# Reading a nanobody interface on corrinoid adenosyltransferase

The target is corrinoid adenosyltransferase, an enzyme that attaches an adenosyl group to the cobalt of vitamin B12 and related compounds. The binding site is mostly helical, taking in a stretch around a tryptophan and a second helix that bears a glutamate. Every structure and outcome here is a computed prediction, and none has been measured in the laboratory.

Target sequence: MTVNLTRIYTKLGDGGETHLGDMSRVPKTHPRIEAYGAVDELNAQLGVTLTVAGLPEAYAAWLRRVQNDLFDVGADLAVPHGGDRDRLRVHAGYTTWLEQACDEVNAGLAPLKSFVLPGGTPAAAHLHVARTVCRRAERRALGVDDGNPEVVRYLNRLSDLLFILSRGANGGDEPLWEPGASHQPPPPGAQDS

Starting nanobody (VHH): DVQLQASGGGSVQAGGSLRLSCVASQNIFERSSSGWYRQVPGSQRERVALIHGSLTEYAGSVEGRFTISRDNAKNSIYLQMNNLKPEDSAVYYCRAEKGGVYWGQGTQVTVSS

Co-folded model of the target and the binder:
């Protein structure tokens, strides 16, 4: 089906309601709308990440694929799972591909000795923002009754990929948390000197 | 200082095949993002194929006809180009990303109809 987008806005949503993919009307605060909106925000954040200098070309290609797959995730969230008519649904293959990408990048990274501080290169920093937005989208998807469980699995694994890509974007030399560093007590004996 | 040397270009009739090679002066292709790009005079350089570990990506115009591969023992990546079309005529460049961005000098591919 070809979509003609010649009208950018309507007033149908001004009263705080919108439509689900099955044409029913719901409040804009409906759990499905919240989840869909979080996925939309995540996808926009990936778009920001794609504009950043220094993002490796392979990561950029993978994130563009993810952006397309996130449209499939959004469409799945908009329609109750298990309805009378099958629609495009997220399946296990979406997550399997994410796992392959995680494995390929992770194989070149050293084990972590502490938690990662979110930051580093501009690309790594944006990947971390995208990661946290993805985790919020996952939490919102968990709140959707009768949702497709493959959507939640996908978002969970995507957050793992975004974390691993952030490590790769830092060359494996990411900033690490040093617990209590700003308040470390002096070594024994130093205070008595 | 990493140097990349691309070779294997030449002239071929439509439907033919060529295999491009890119040799690095040191081990740069293992566990890095590497690939082939091409440029027609007057146009921007476009991505043809990428490889990172076992994952590959291809431009839509070459998918199914081109195959990128890597040989870590020879510090090399390759582009096998089958069923070549006149539209594939360009200068082909290899590229590697590992701590920085490195480009080969390019090798000319010419496909006659």
């Amino acid at each position: 089906m070809t979509v003609n987008l010649t009208r950018i806005y309507t007033k149908l949503g001004d009263g705080g309601e919108t439509h689900l993919g099955d044409m029913s009307r719901v409040p804009k605060t409906h759990p499905r709308i919240e989840a869909y909106g979080a996925v939309d925000e995540l996808n926009a954040q990936l778009g920001v990440t794609l504009t950043v200098a220094g993002l490796p070309e392979a990561y950029a290609a993978w994130l563009r694929r993810v952006q397309n797959d996130l449209f499939d995730v959004g469409a799945d969230l908009a329609v109750p799972h298990g309805g009378d008519r099958d629609r495009l649904r997220v399946h296990a293959g979406y997550t399997t591909w994410l796992e392959q990408a995680c494995d390929e990048v992770n194989a070149g990274l050293a084990p972590l000795k502490s938690f990662v501080l979110p930051g580093g290169t501009p690309a790594a920093a944006h990947l971390h923002v995208a990661r946290t937005v993805c985790r919020r989208a996952e939490r919102r998807a968990l709140g959707v009754d009768d949702g497709n469980p493959e959507v939640v699995r996908y978002l969970n694994r995507l957050s793992d990929l975004l974390f691993i890509l952030s490590r790769g974007a830092n060359g494996g030399d990411e900033p690490l948390w040093e617990p209590g560093a700003s308040h470390q007590p002096p070594p024994p004996g130093a205070q008595d000197s | 200082d990493v140097q990349l040397q691309a070779s294997g270009g030449g002239s071929v009739q439509a439907g033919g095949s060529l295999r491009l090679s890119c040799v690095a002066s040191q081990n740069i292709f293992e566990r890095s993002s590497s690939g082939w790009y091409r440029q027609v005079p007057g146009s921007q350089r476009e991505r043809v194929a990428l490889i990172h570990g076992s994952l590959t990506e291809y431009a839509g115009s070459v998918e199914g006809r081109f195959t990128i591969s890597r040989d870590n023992a020879k510090n090399s990546i390759y582009l096998q180009m089958n069923n070549l079309k006149p539209e594939d005529s360009a200068v082909y460049y290899c590229r590697a990303e590992k701590g920085g961005v490195y480009w080969g000098q390019g090798t000319q591919v010419t496909v006659s109809s």

Residues are numbered sequentially along each chain, without an antibody numbering scheme. Substitutions are always in the binder, mostly in its three binding loops, CDR1 to CDR3. Each variant is made from and compared with the baseline, the best design up to that point.

## p.Gly53Met and p.Leu55Asn

What happens when CDR2 trades a glycine for methionine and a leucine for asparagine?

Result: Predicted binding is much weaker, and the baseline stays. Binder Leu55 normally packs against target Trp62, Gln100, Ala101 and Glu104, while Gly53 grazes Glu104. The variant has no reliable pose. Polar asparagine may suit the leucine's niche poorly, or methionine may crowd the loop, but the two effects cannot be separated.

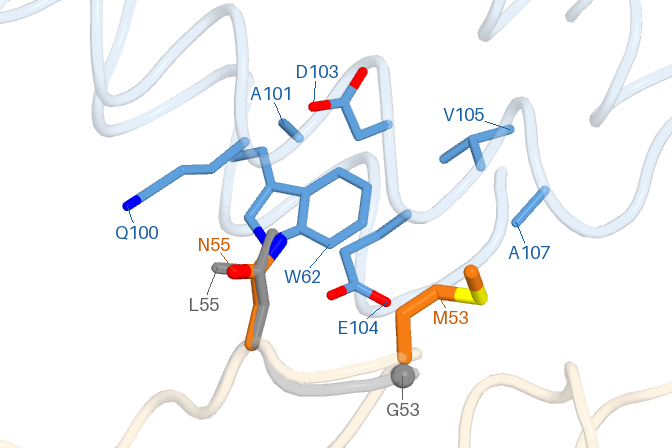
Substitutions p.Gly53Met and p.Leu55Asn are laid onto the baseline pose, with old side chains gray, new ones orange, and target residues including Trp62 and Glu104 blue. Each close-up shows one of several predicted models, with close polar atoms joined by dashes; the discussion ignores those that don't recur across predictions.

## p.Glu57Asp and p.Arg95Ala

How does the binder fare with a shorter acid in CDR2 and alanine replacing an arginine in CDR3?

Result: The pair is computed to be highly unfavorable and is dropped. In the baseline, binder Glu57 rests on target Ala61 and Trp62, and binder Arg95 only brushes the target's own Glu57. The variant cannot be placed with confidence. Lost reach or lost positive charge could be responsible.

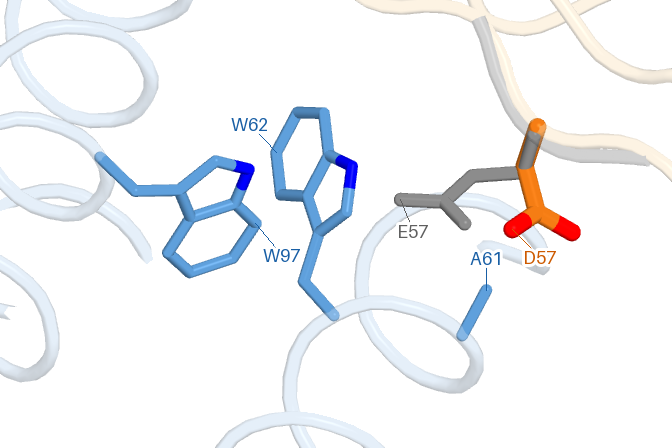
Substitution p.Glu57Asp is overlaid on the baseline pose near target Ala61, Trp62 and Trp97.

## p.Ser54Arg

What does a long, positive side chain do at this CDR2 position?

Result: Predicted affinity is essentially unchanged, so serine stays. Binder Ser54 hydrogen-bonds to target Glu104 through both backbone and side chain. Arginine keeps the backbone bond, packs against the glutamate and forms a salt bridge with it. Meanwhile, binder Glu57 loses contact with target Ala61. A new salt bridge need not bring a net gain.

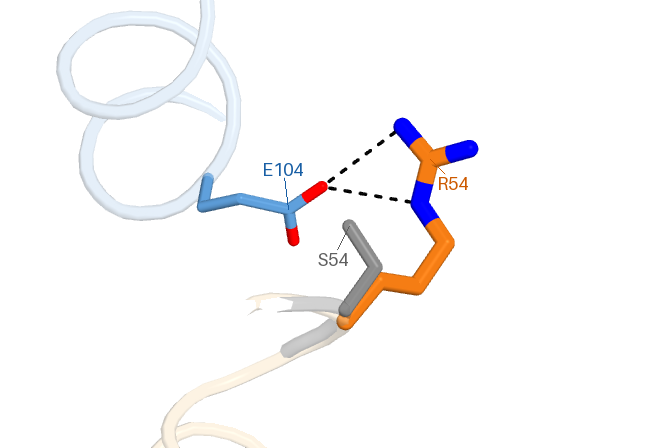
Substitution p.Ser54Arg is shown with target Glu104.

## p.Arg31His

How does histidine compare with arginine in CDR1?

Result: Predicted binding is much stronger, and this variant becomes the baseline. Binder Arg31 packs on target Ala107, whereas histidine covers both Ala107 and Gly108. That small difference hardly explains so large a gain. Plausibly, a compact, polar, mostly uncharged side chain suits this low-lying stretch of helix better than a long, charged one.

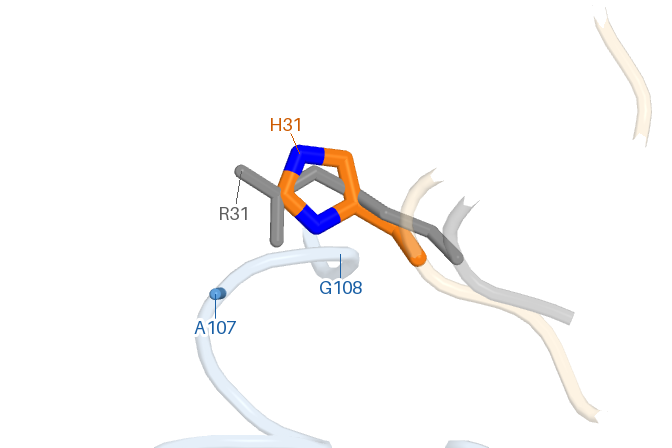
Substitution p.Arg31His is shown with target Ala107 and Gly108.

## p.Ser33Gly and p.Ser54Arg

What follows when a glycine in CDR1 accompanies arginine in CDR2?

Result: The calculation favors the pair, and both substitutions join the baseline. Binder Ser33 skims target Ala58, while glycine makes no lasting contact. At binder position 54, serine's side-chain hydrogen bonds to target Gln100 and Glu104 give way to packing and a salt bridge with Glu104, and the backbone bond persists. Arginine alone made no difference earlier, which hints at a role for glycine. That test lacked His31, however, so the credit remains uncertain.

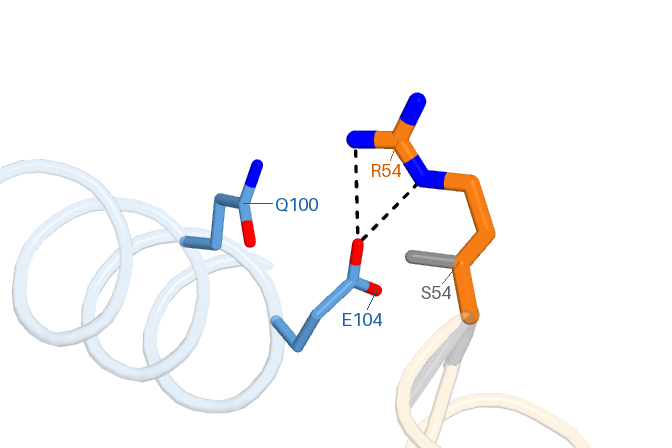
Substitution p.Ser54Arg is shown with target Gln100 and Glu104.

## p.Arg54Pro and p.Leu55Tyr

What do proline and tyrosine do side by side in CDR2?

Result: Predicted affinity decreases sharply, and neither is kept. The binder takes a different pose, with Pro54 making no stable contact and Tyr55 lying on target His91, Ala92 and Gly93, away from the leucine's niche by Trp62. Proline lacks the backbone NH that could donate a hydrogen bond to target Glu104, and tyrosine may be too bulky for the niche. Either could dislodge the loop.

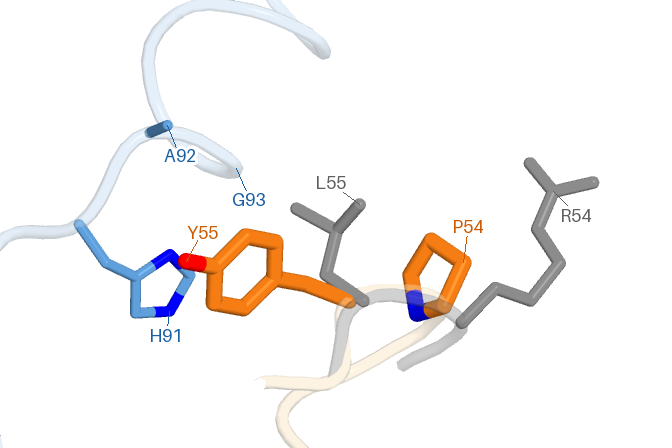
For p.Arg54Pro and p.Leu55Tyr, the old binder is laid onto the new pose beside target His91, Ala92 and Gly93.

## p.His52Arg

How does arginine perform in place of the CDR2 histidine?

Result: This substitution is strongly disfavored by the calculation and is discarded. Binder His52 packs against target Trp62 and Glu104, but with arginine no dependable pose emerges. Although a nearby glutamate might seem to invite positive charge, the space beside the tryptophan probably suits an uncharged group better.

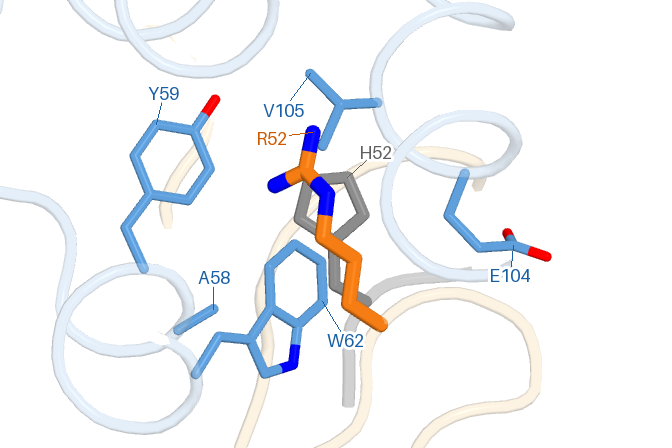
Substitution p.His52Arg is shown with target Ala58, Tyr59, Trp62, Glu104 and Val105.

## p.His31Phe and p.Arg54Met

What is the effect of nonpolar replacements in both CDR1 and CDR2?

Result: Predicted binding is far weaker, leaving the baseline in place. Binder Phe31 covers target Ala107 and Gly108, as histidine does. Met54 retains the backbone bond and packing with target Glu104 but cannot form a salt bridge. That loss may matter, as may the loss of polarity at position 31, but neither is tested alone here.

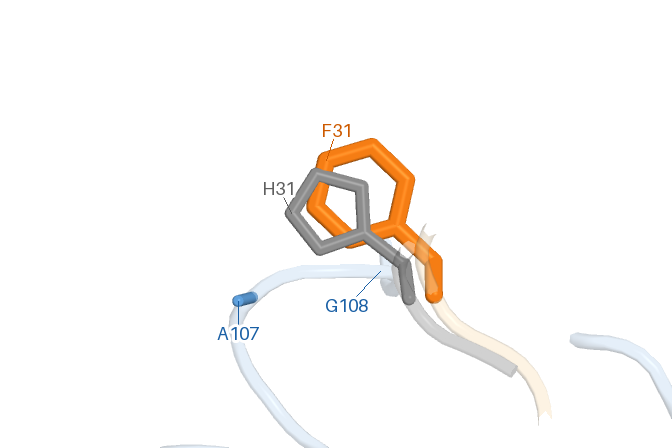
Substitution p.His31Phe is shown with target Ala107 and Gly108.

## p.Glu97Ser

What happens when the CDR3 glutamate shrinks to serine?

Result: A large decrease in predicted affinity follows, so glutamate is retained. Binder Glu97 packs against target Pro56 and Glu57 and hydrogen-bonds to the backbone of the latter. With serine, the pose becomes uncertain. Backbone NH groups at the start of a helix are good partners for a carboxylate, and serine is probably too short to supply the same anchor.

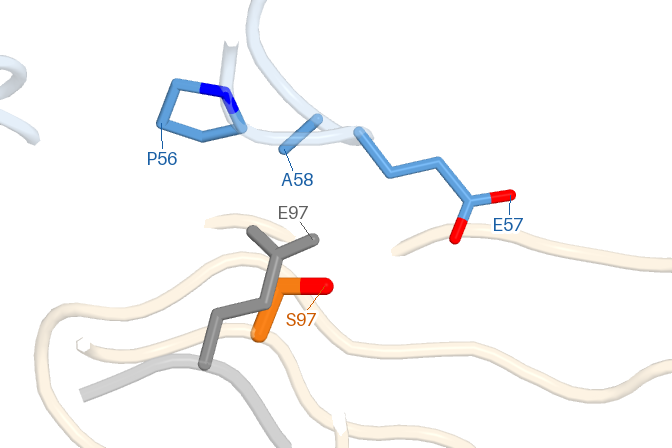
Substitution p.Glu97Ser is shown with target Pro56, Glu57 and Ala58.

## p.Gly33Ala and p.Arg54Ser

How does alanine in CDR1 combine with a return to serine in CDR2?

Result: The combination is computed to be very unfavorable and is not carried forward. Binder Ala33 lightly touches target Ala58, where glycine has no regular contact. Ser54 keeps the backbone bond to target Glu104 and replaces the salt bridge and packing with a hydrogen bond. Binder Glu57 also leaves target Ala61. Since serine and arginine were once equivalent at position 54, crowding at position 33 is a plausible but unproven cause.

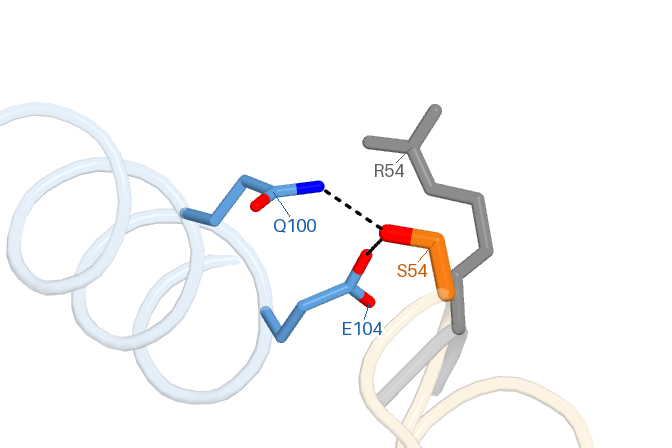
Substitution p.Arg54Ser is shown with target Gln100 and Glu104.

## p.His31Arg

What does restoring the original CDR1 arginine do in the current baseline?

Result: Predicted binding is weaker, and histidine stays. Binder Arg31 matches histidine's packing on target Ala107 and Gly108 and adds a hydrogen bond to the Ala107 backbone. Binder Arg47 also gains a salt bridge to target Glu57. These contacts do not explain the decline, which may reflect the cost of confining a flexible, charged side chain.

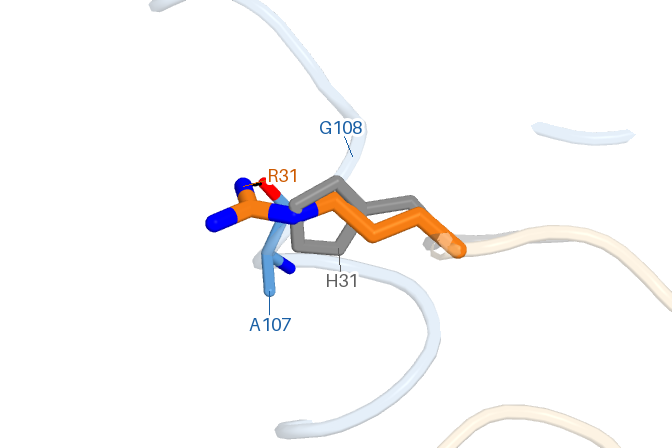
Substitution p.His31Arg is shown with target Ala107 and Gly108.

## p.His52Leu

How does a branched hydrocarbon compare with the histidine ring in CDR2?

Result: The calculation has no real preference, and the baseline is unchanged. Binder Leu52 keeps histidine's contacts with target Trp62 and Glu104 and extends to Ala58, Tyr59 and Val105. This largely hydrophobic patch appears to accept a nonpolar side chain, although wider contact alone brings no advantage.

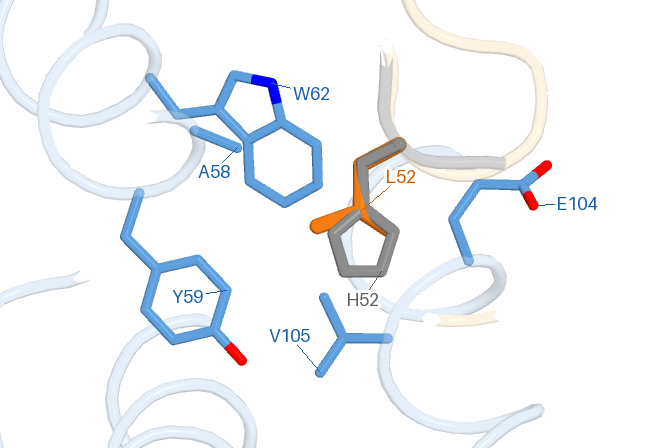
Substitution p.His52Leu is shown with target Ala58, Tyr59, Trp62, Glu104 and Val105.

## p.His52Phe

What does a nonpolar aromatic ring do at the same position?

Result: Predicted affinity increases, and Phe52 enters the baseline. It adds target Ala58 and Val105 to histidine's contacts with Trp62 and Glu104. Elsewhere, binder Arg47 gains a salt bridge with target Glu57, and binder Glu57 loses its packing on target Ala61. Phenylalanine may succeed by combining histidine's flat shape with leucine's hydrophobicity, a good match for the tryptophan's surroundings.

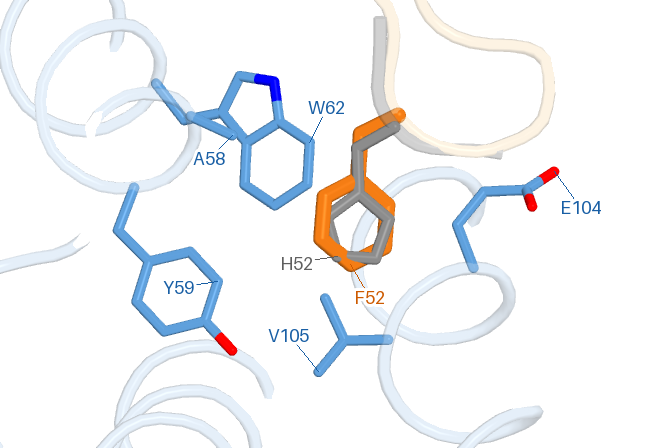
Substitution p.His52Phe is shown with target Ala58, Tyr59, Trp62, Glu104 and Val105.

## p.Leu50Glu

What follows when this CDR2 leucine becomes an acid?

Result: The substitution is computed to be unfavorable, so leucine remains. Binder Leu50 packs on target Glu57, and the new glutamate touches both that residue and Ala58. Binder Glu57 regains contact with target Ala61, but the salt bridge from binder Arg47 to target Glu57 disappears. Placing one negative charge against another probably outweighs the extra packing.

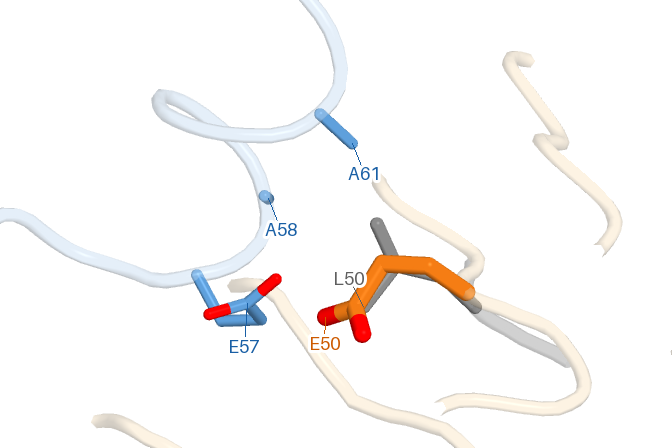
Substitution p.Leu50Glu is shown with target Glu57, Ala58 and Ala61.

## p.His31Met and p.Gly53Arg

How does the binder fare with methionine in CDR1 and arginine replacing the CDR2 glycine?

Result: Predicted affinity decreases greatly, and both are set aside. Binder Met31 only grazes target Ala107 and Gly108, where histidine packs. Arg53 goes well beyond glycine's faint contact, packing on target Glu104 and Ala107 and forming a salt bridge and a hydrogen bond to the backbone with Glu104. Looser contact at position 31 or loop strain from losing glycine could outweigh these gains.

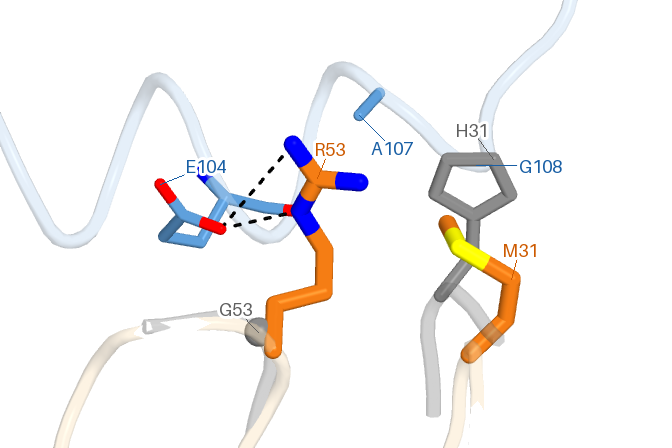
Substitutions p.His31Met and p.Gly53Arg are shown with target Glu104, Ala107 and Gly108.

## p.His31Asn

How does a small amide compare with the CDR1 histidine?

Result: Predicted binding is about the same, and histidine is kept. Binder Asn31 packs on target Gly108 but gives up Ala107. Asparagine shares histidine's compactness and polarity, which suggests that these qualities matter more here than the ring does.

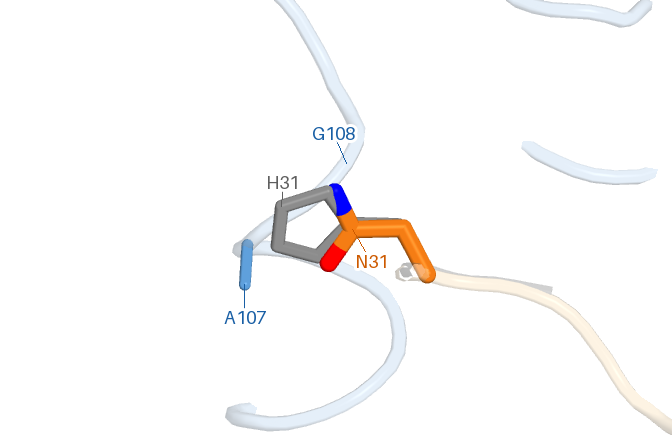
Substitution p.His31Asn is shown with target Ala107 and Gly108.

## p.Glu57Val

What happens when valine replaces the binder's CDR2 glutamate?

Result: Predicted affinity holds steady, and the baseline stands. By now binder Glu57 makes only glancing contact with target Ala61 and Trp62, whereas valine packs on Ala61. The position seems peripheral and its charge dispensable. This casts suspicion on p.Arg95Ala in the earlier pair with p.Glu57Asp, without settling the matter.

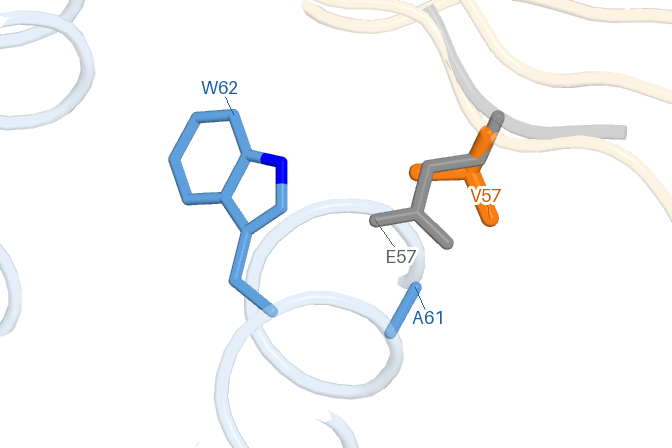
Substitution p.Glu57Val is shown with target Ala61 and Trp62.

## p.Leu55Val

What does shortening this CDR2 leucine to valine do?

Result: The change is computed to be roughly neutral and is not adopted. Binder Val55 keeps target Trp62 and Gln100, loses Ala101 and Glu104, and picks up Trp97. Binder Tyr37 also gains packing on target Glu57. A smaller branched hydrocarbon apparently fits the niche about as well.

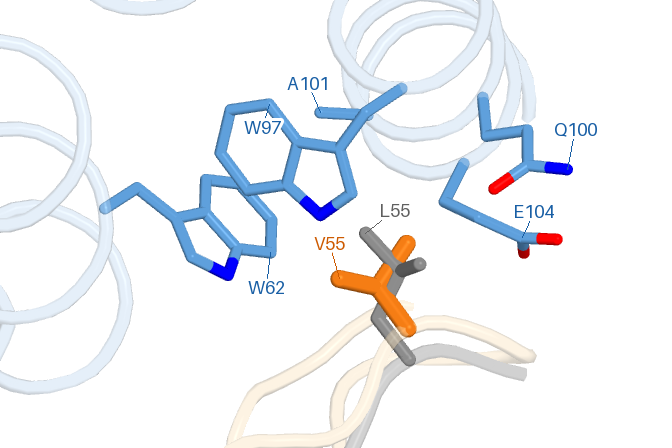
Substitution p.Leu55Val is shown with target Trp62, Trp97, Gln100, Ala101 and Glu104.

## The final design

The best design overall carries p.Arg31His, p.Ser33Gly, p.His52Phe and p.Ser54Arg. Its predicted binding is much stronger than that of the starting nanobody, and its interface is modelled with confidence.

Final sequence: DVQLQASGGGSVQAGGSLRLSCVASQNIFEHSGSGWYRQVPGSQRERVALIFGRLTEYAGSVEGRFTISRDNAKNSIYLQMNNLKPEDSAVYYCRAEKGGVYWGQGTQVTVSS

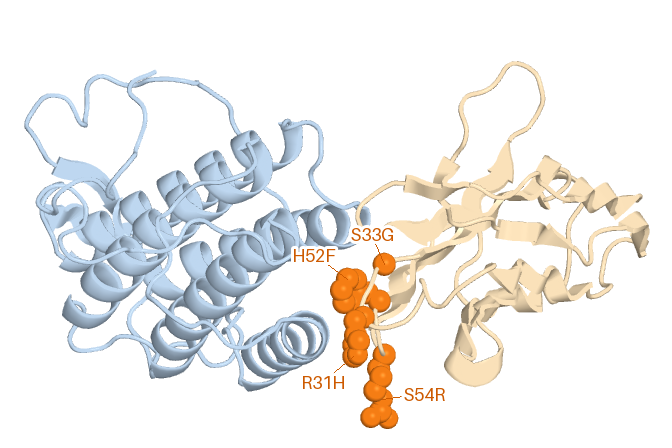
The whole final complex is shown with the target pale blue, the binder pale orange, and side chains that differ from the start as orange spheres.

## What this target wants from a binder

The predictions favor a hydrophobic center around target Trp62, with phenylalanine at binder position 52 and leucine or valine at 55. Beside it, binder position 54 needs a backbone able to bond with target Glu104. Arginine is carried there together with Gly33, although its salt bridge is absent from the final model. Over target Ala107 and Gly108, binder position 31 does best with compact, polar histidine or asparagine.

Around target Pro56 and Glu57, the calculations favor keeping binder Glu97 as an anchor and Leu50 as an uncharged neighbor. In the final model, binder framework residues Tyr37 and Arg47 add a hydrogen bond and a salt bridge to target Glu57, though Arg47 also lies near the like charge of target Arg64.

The predictions argue against arginine at binder positions 31 and 52, glutamate at 50 and serine at 97. Replacing binder Gly53 or Arg95, or putting proline at 54 or asparagine or tyrosine at 55, also looks risky, but that evidence comes only from paired substitutions. Throughout, suitable shape and chemistry are a better guide to predicted affinity than added contacts.